Fitting a helical minibinder to protein/nucleic acid deglycase 2

This site on protein/nucleic acid deglycase 2 posed a problem of mixed chemistry. Its helices displayed leucine, alanine and proline right beside arginine, glutamate and lysine. Covering nonpolar surface is generally favorable, but stripping water from a neighboring charge is costly unless a polar partner takes its place.

Target sequence: MAAKKILFLTGDFAEDYETMVPFQALLMLGHAVHAVCPGKKSGETIKTAIHDFEGDQTYTEKPGHLFTLNASFDEIDPADYDAVMIAGGRAPEYLRLNDKVIAAVRHFAEAGKPVAAVCHGAQLLAAADVIRGKRISAYPACAPEVKLAGGTYADIAVTDAVTDGQFVTAPAWPAHPAWLAQFVKLLGTEIRL

The starting binder, 87 residues long: SMTPYQKYVKIYEVFAKGPENSELFYEVMDEVTDDLDDLKEVYELLLEMVEIYEEEHEDDDDYDYDYDEEFYEMLKEIAKRVKEVLQ

Co-folded model of the target and the binder:
């Protein structure tokens, strides 16, 4: 089983759990994970946000952590990576406006490489036009966006995730165990207990 | 050419910069109205998003409205402006 090289798309106001947990979990497994944000270089930081929604009508936003990027978006070539992960929160709101981000997402989809998105990360998949006919989970308020992009919104529990071909998607950070388990399975990673 | 979702994103960007940017709105609308069926789909997206927001706040007497209220009002304004173009 070979270690994989994973591109991780995040940015200012990305959800804190959805940035920190996938990054650390995949590194813990021995994969290379390159966290990038357009317009920022390796060694620069993003400011994450804590988005809580359980027990509330919608989510709240509090300051999260400074998260240090370990690669430069303007210097990477998506072709050098085996898979892509997309954090949620507010970062996808502006990342979906960036043509180079969208082109990167399209590369992974067209190459048949694993693609993982959580929460609002599905907004990048919709903008890249890569989910037609696919079952896609996302933060529930994104369901109309998945539908407009030609996908089928997977109405699943907040703790669940769905895999459809190369796509592994989930509603939010409570789904991290299921979402990451399904993603590492697509990567071919075996975990022995 | 742009997909319906990509047209929605272009329209959204104008309002995210501030609704007073009227020249950007007309430029974007010129770019995105090449197919009125697509714009109808964008309108339906906007209505569905507003409905979801309203359902989430239907019985809430104590919610944080600084961000939610501004976002909700923005979605309604976008829907109104798109509807005017469709008529």
């Amino acid at each position: 089983m070979a270690a994989k090289k994973i591109l991780f798309l995040t940015g200012d106001f990305a959800e804190d759990y959805e940035t920190m947990v996938p990054f650390q979990a995949l590194l813990m497994l021995g994969h290379a994970v390159h966290a990038v944000c357009p317009g920022k270089k390796s060694g620069e930081t993003i400011k994450t946000a804590i988005h809580d929604f359980e027990g509330d009508q919608t989510y709240t936003e509090k300051p999260g952590h400074l998260f240090t990027l370990n690669a430069s978006f303007d210097e990477i070539d998506p072709a050098d990576y085996d898979a892509v992960m997309i954090a949620g929160g507010r970062a996808p709101e502006y990342l979906r406006l960036n043509d180079k981000v969208i082109a990167a997402v399209r590369h992974f989809a067209e190459a048949g490489k694993p693609v993982a998105a959580v929460c609002h990360g599905a907004q990048l998949l919709a903008a890249a036009d890569v989910i037609r006919g696919k079952r896609i989970s996302a933060y529930p308020a994104c369901a109309p966006e998945v539908k407009l992009a030609g996908g089928t919104y997977a109405d699943i529990a907040v703790t669940d995730a769905v895999t459809d071909g190369q796509f592994v998607t989930a509603p939010a950070w409570p789904a991290h165990p299921a979402w990451l388990a399904q993603f590492v399975k697509l990567l071919g990673t075996e975990i022995r207990l | 050419s742009m997909t319906p979702y990509q047209k929605y994103v272009k329209i959204y960007e104008v309002f995210a910069k501030g609704p007073e940017n009227s020249e950007l709105f007309y430029e974007v609308m010129d770019e995105v109205t090449d197919d009125l069926d697509d714009l109808k789909e964008v309108y339906e997206l906007l209505l569905e998003m507003v409905e979801i927001y309203e359902e989430e706040h239907e019985d809430d007497d104590d919610y944080d409205y600084d961000y939610d209220e501004e976002f909700y009002e923005m979605l309604k304004e976008i829907a109104k402006r798109v509807k005017e173009v469709l008529q």

All structures and binding outcomes here were computed, and none was measured. Each design was made from the best one so far, called the parent, and compared with it.

1. V9M and Y12W changed the binder's first helix, where Val9 had rested on target Arg96 and Tyr12 had hydrogen-bonded to target Glu93. With these mutations, predicted affinity fell sharply. No reliable bound arrangement emerged. The larger side chains may have crowded the interface together, but neither could be blamed individually.

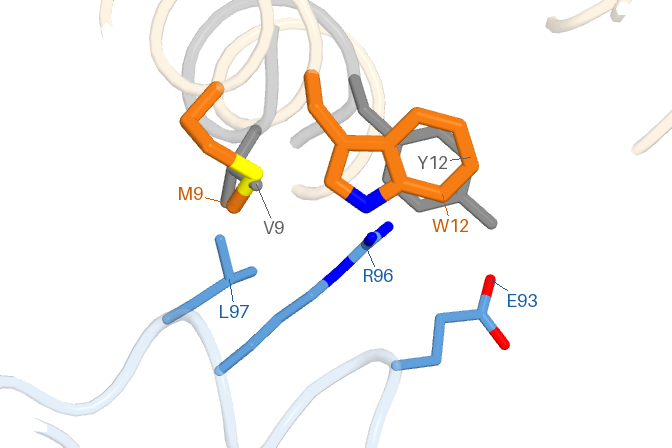
V9M and Y12W near target Glu93, Arg96 and Leu97, with old side chains gray, new ones orange and target residues blue. Each close-up shows one of several predicted models, with close polar atoms joined by dashes; some don't hold up in repeat predictions, and the text doesn't count them.

2. E41Y replaced a glutamate in the binder's third helix that had touched target Leu148. The verdict on binding was a probable large impairment. The binder could not be placed with confidence, perhaps because this spot had little room for a rigid ring.

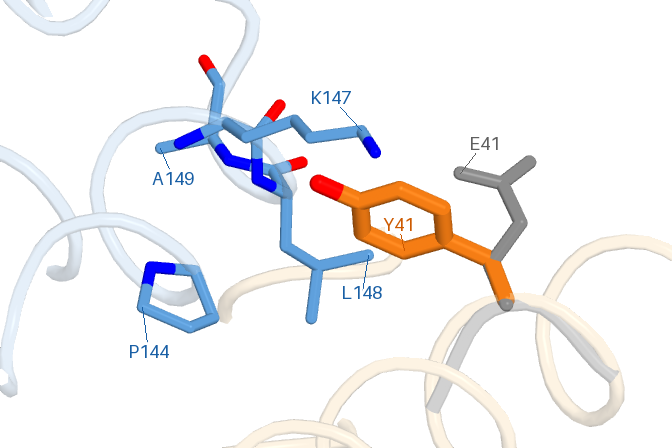
E41Y, overlaid on the parent's pose, near target Lys147 and Leu148.

3. T3Q, Q6F and E13N altered the binder's opening loop and first helix. Thr3 had touched target Asp129, Gln6 had hydrogen-bonded to the backbone of target Ala127, and Glu13 had lain against target Leu97. Once they were introduced, the modelled interaction weakened greatly, leaving the pose uncertain. Phenylalanine cannot make glutamine's hydrogen bond, which was one possible cause.

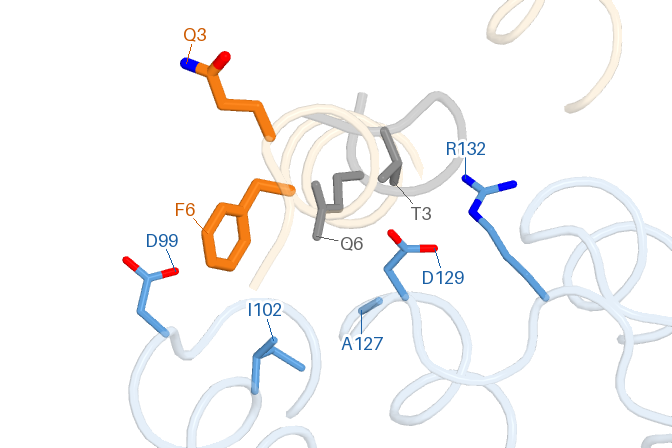
T3Q and Q6F, overlaid on the parent's pose, near target Ala127, Asp129 and Arg132.

4. Y5E came with D68T. Binder Tyr5 had nestled among target Ala126, Ala127, Leu148 and Ala149 while hydrogen-bonding to Arg96 and Glu145; binder Asp68 had no regular partner. Expected affinity dropped steeply, and no dependable complex formed in the model. Putting a carboxylate in a largely nonpolar pocket beside Glu145 was the likelier culprit.

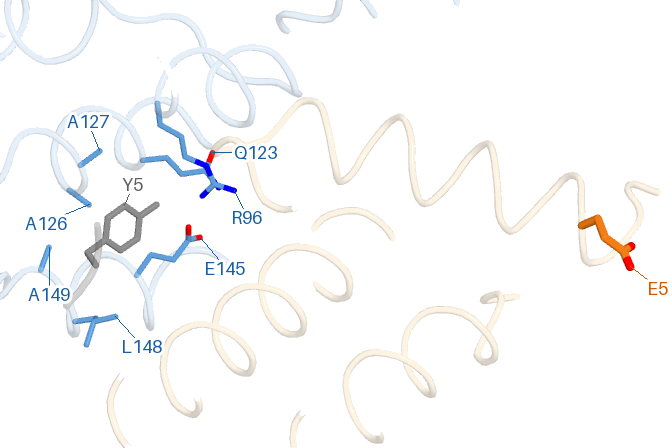
Y5E, overlaid on the parent's pose, among target Arg96, Glu145 and Leu148.

5. Y8L removed a first-helix ring that had only grazed target Arg96, Glu145 and Leu148. The result was a probable severe impairment of binding, with no trustworthy pose. Such light contacts did not explain the loss, though the ring may have braced its neighbors.

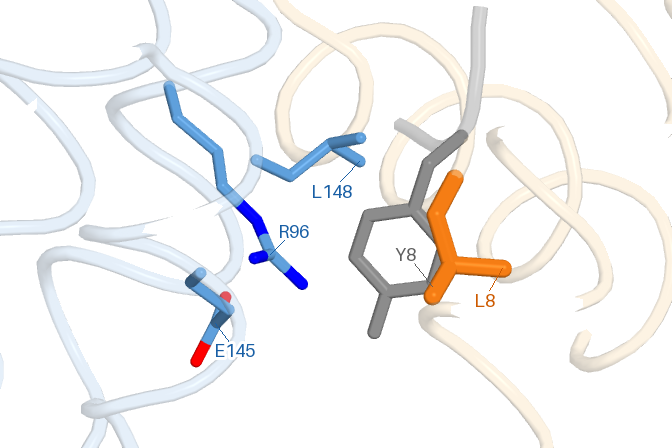
Y8L, overlaid on the parent's pose, near target Arg96, Glu145 and Leu148.

6. E55R and F71K changed the binder's third and fourth helices. Glu55 had brushed target Gln57, and Phe71 had made no lasting target contact. With both in place, the predicted interaction strengthened, and this design became the parent. Lys71 formed a salt bridge with target Glu93, while Arg55 found no stable partner. The new charge pair seemed the better explanation, although it was not tested alone.

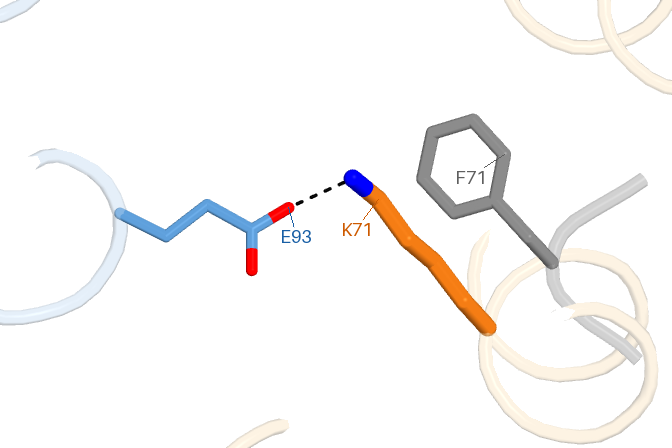
F71K beside target Glu93.

7. E48M replaced a third-helix glutamate that had leaned on target Pro144. With this mutation, computed affinity fell substantially. Met48 still touched Pro144, so the contacts left the loss unexplained.

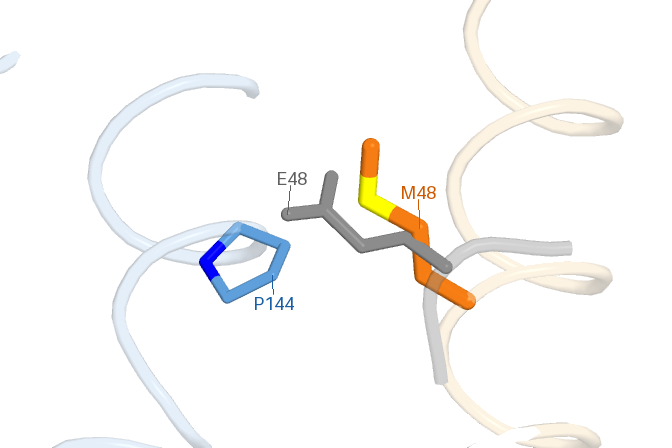
E48M beside target Pro144.

8. L45A shortened a third-helix leucine that had pressed against target Pro144, Glu145 and Leu148. The effect on binding was a probable large improvement, and the mutation was carried forward. Ala45 touched only Leu148, but binder Tyr8 now settled against that leucine too, and binder Met49 gained contact with Pro144. Removing bulk apparently let the surrounding side chains seat better.

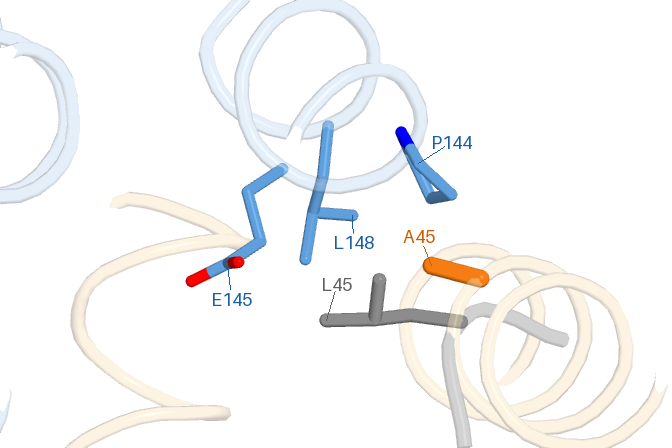
L45A facing target Pro144, Glu145 and Leu148.

9. A45K and Y67R introduced positive charges. Binder Ala45 had touched target Leu148, while Tyr67, on the fourth helix, had lain along target Arg90 and hydrogen-bonded to Glu93. Once both were introduced, the modelled interaction weakened drastically, and the binder's placement became unclear. Lysine may have been too long and polar for its spot, and arginine may have repelled Arg90.

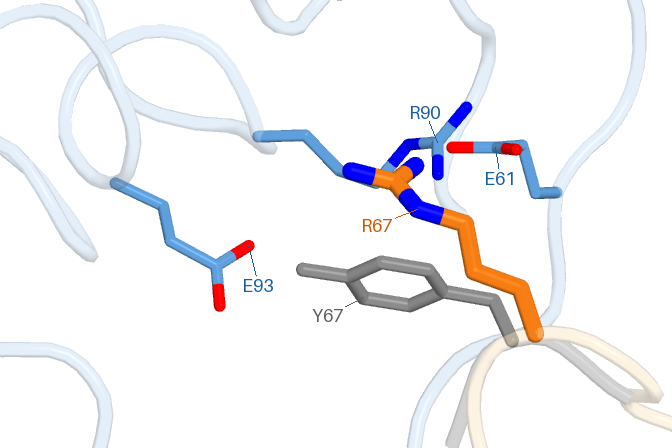
Y67R, overlaid on the parent's pose, near target Glu61, Arg90 and Glu93.

10. I52E and R55E made the binder's third helix more acidic. Ile52 had covered target Ala141 and Pro144, and Arg55 had skimmed target Gln57. Predicted affinity fell a long way. Glu52 kept only Pro144, Glu55 still skimmed Gln57, and binder Glu48 lost its salt bridge to target Lys147. A charge probably suited the nonpolar patch poorly, though reverting position 55 may have contributed.

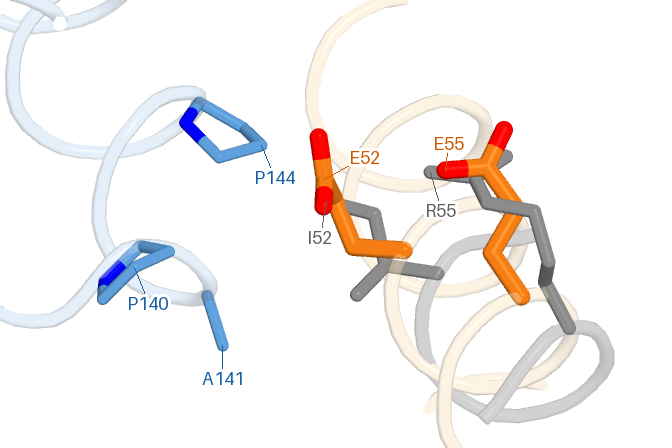
I52E and R55E with target Pro140, Ala141 and Pro144.

11. E56L replaced a glutamate, late in the third helix, that had met target Gln57. For binding, it was a probable wash, and the parent stayed. Leu56 reached target Thr58 as well, but these polar loop residues presumably offered leucine little reward.

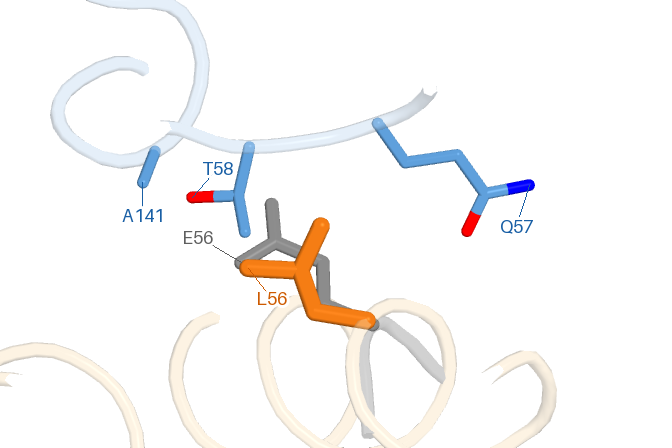
E56L near target Gln57 and Thr58.

12. Y5N and Y63N removed two binder rings. Tyr5 had filled its pocket and bonded to target Arg96 and Glu145, while Tyr63, in a loop, had hydrogen-bonded to target Asp56. After these mutations, the computed interaction weakened. Asn5 touched Ala126, Leu148 and Ala149 and bonded to the Glu145 backbone, but lost Arg96 and Ala127; Asn63 held no regular contact. An underfilled pocket was a plausible cause, as was the lost loop bond.

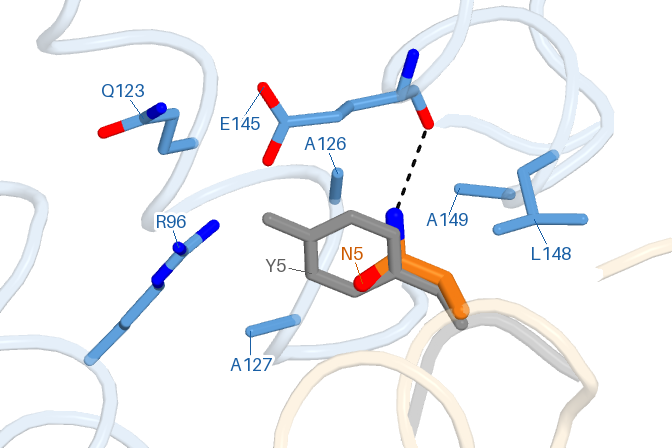
Y5N among target Arg96, Ala126, Glu145 and Leu148.

13. Y12W, E13G and P19E came together. Binder Tyr12 had hydrogen-bonded to target Glu93, Glu13 had touched target Leu97, and the loop residue Pro19 had no consistent target contact. Predicted affinity rose, and all three passed into the new parent. Trp12 spread over Glu93, Arg96 and Leu97, Gly13 hardly reached Leu97, and Glu19 remained unengaged. The broad indole may have repaid the lost hydrogen bond. Since Y12W had fared badly alongside V9M, any benefit seemed to depend on its surroundings.

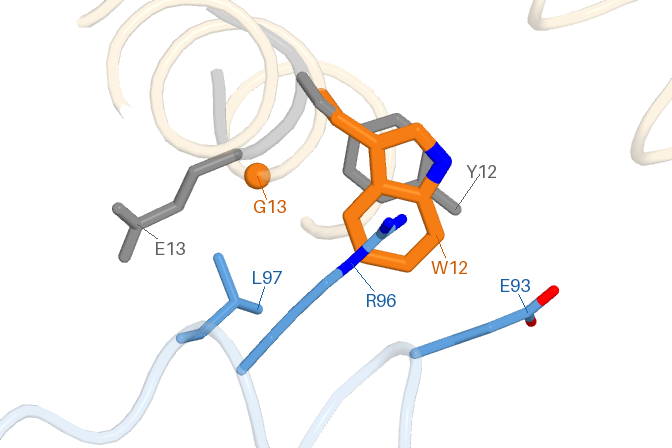
Y12W and E13G near target Glu93, Arg96 and Leu97.

14. E48W replaced the binder glutamate that now both touched target Pro144 and paired with Lys147. Binding was predicted to be about even, and the mutation was not kept. Trp48 covered target Ala143, Pro144 and Lys147, while binder Met49 lost target Glu145. Wider coverage, which methionine had not supplied, may have offset the lost contacts.

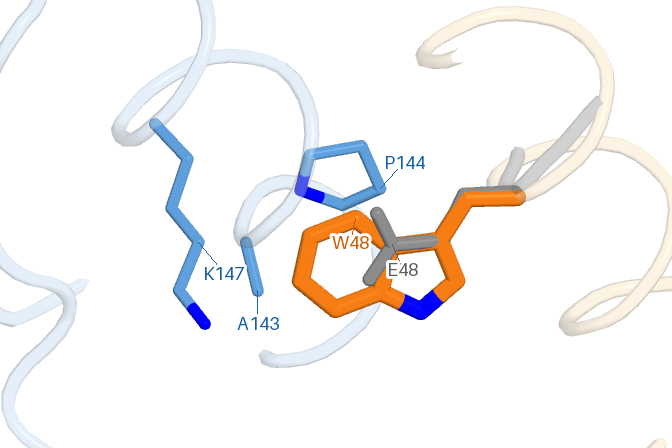
E48W beside target Ala143, Pro144 and Lys147.

15. E56L returned with the loop mutations Y63R and Y65N. Binder Glu56 had touched target Gln57, Tyr63 had no persistent contact in this parent, and Tyr65 had grazed target Tyr59. Once they were introduced, the modelled interaction persisted essentially unaltered, so the parent stayed. Leu56 again added Thr58, Arg63 found no partner, Asn65 brushed target Thr58, Tyr59 and Thr60, and binder Tyr53 gained target Ala141. These peripheral contacts seemed to offer little net benefit.

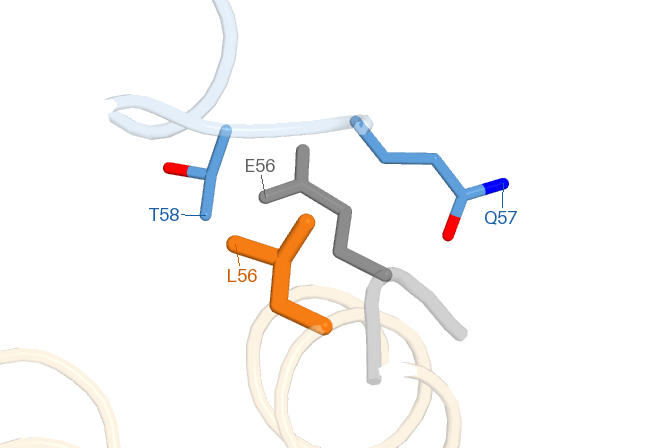
E56L beside target Gln57 and Thr58.

16. Y5F, G13F and Y67W installed new rings in the binder. Tyr5 had bonded to target Arg96 and Glu145, Gly13 had skimmed target Leu97, and Tyr67 had engaged target Arg90 and Glu93. Expected affinity fell sharply. Phe5 kept the pocket's packing without its hydrogen bonds, and Trp67 touched target Tyr59 and Arg90 but lost Glu93. Phe13 took over Leu97 from binder Trp12. The missing hydroxyls likely mattered, though the three effects could not be separated.

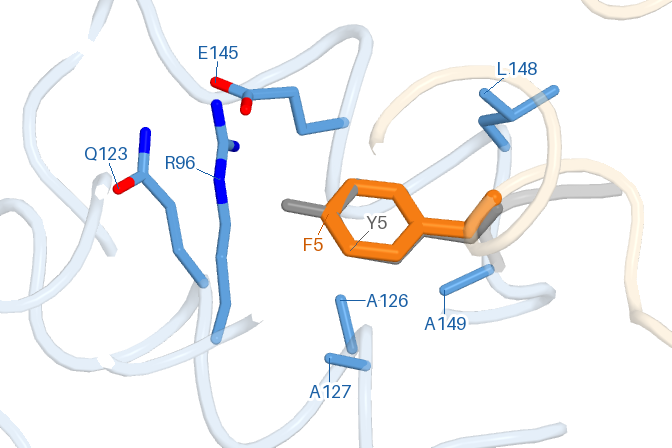
Y5F among target Arg96, Ala127, Glu145 and Leu148.

17. V42R enlarged a third-helix valine that had only just reached target Leu148. The outcome was a probable major impairment of binding, with no convincing docked structure. A long, charged side chain may not have fitted where the binder's helices approached that leucine.

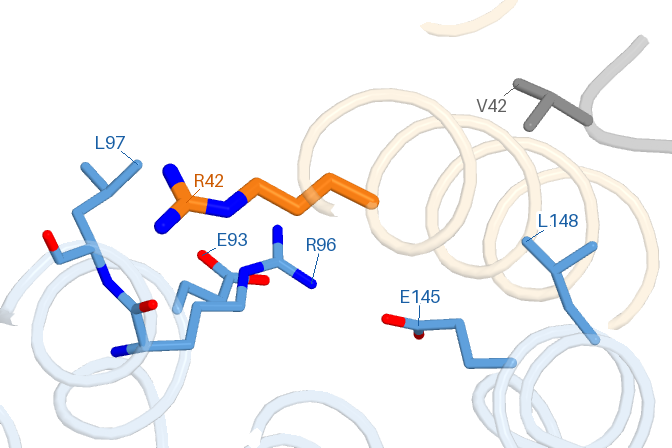
V42R, overlaid on the parent's pose, near target Arg96, Glu145 and Leu148.

18. T3D and Y67L changed binder Thr3, which had touched target Asp129, and Tyr67, the partner of target Arg90 and Glu93. With both introduced, the predicted interaction weakened greatly. Asp3 paired with target Arg132 but sat close to the like-charged Asp129. Leu67 touched target Tyr59, Glu61 and Arg90 without bonding to Glu93. Binder Asp68 gained target Thr58 and binder Lys71 bonded to Tyr59, but binder Gln6 lost its bond to target Ala127. Repulsion and lost hydrogen bonds plausibly outweighed the gains.

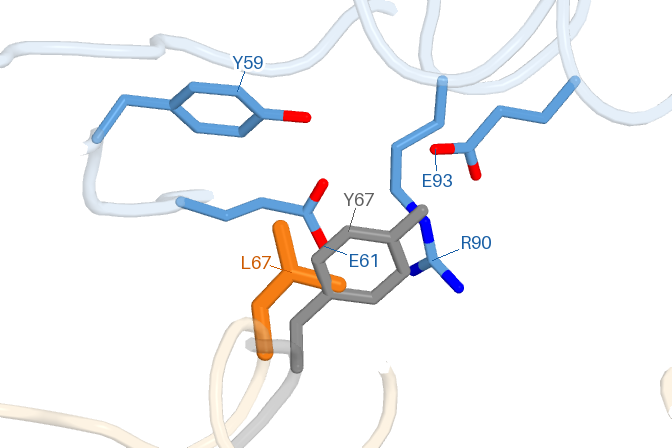
Y67L near target Tyr59, Glu61, Arg90 and Glu93.

The best overall was design 13, which carried Y12W, E13G, P19E, L45A, E55R and F71K. It had a confidently modelled interface and was predicted to bind far better than the start.

Its sequence: SMTPYQKYVKIWGVFAKGEENSELFYEVMDEVTDDLDDLKEVYEALLEMVEIYEREHEDDDDYDYDYDEEKYEMLKEIAKRVKEVLQ

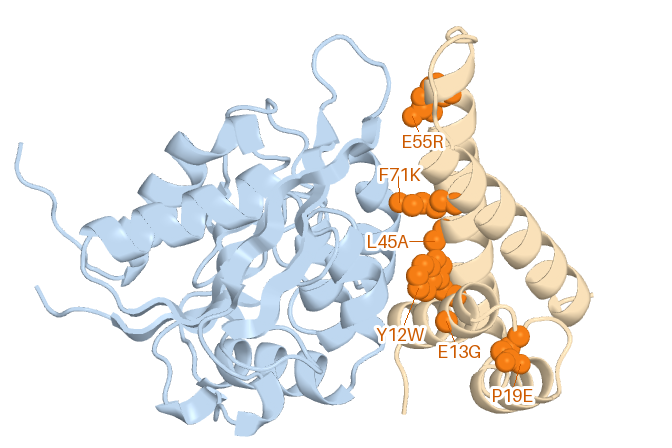
The final complex, with the target pale blue, the binder pale orange and side chains that differ from the start as orange spheres.

The predictions favored an interface shared among three binder helices. On the first, they favored Tyr5, whose ring filled the alanine and leucine pocket while it bonded to target Arg96 and Glu145. Around it sat Gln6 for the target backbone, Tyr8 against target Leu148, and Trp12, with small neighbors at 9 and 13, over target Arg96 and Leu97.

On the third helix, they favored a small residue at 45 and nonpolar Met49 and Ile52 around target Pro144. Glutamate or tryptophan served at 48, whereas methionine did not. On the fourth, they favored polar partners for target Glu93, namely Tyr67 and Lys71.

The models tolerated the changes tried together at binder positions 56, 63 and 65. They disfavored designs that added bulk at 41, 42 or 45 near target Leu148, put charge on nonpolar patches, or gave up the hydrogen-bonding tyrosines at 5 and 67.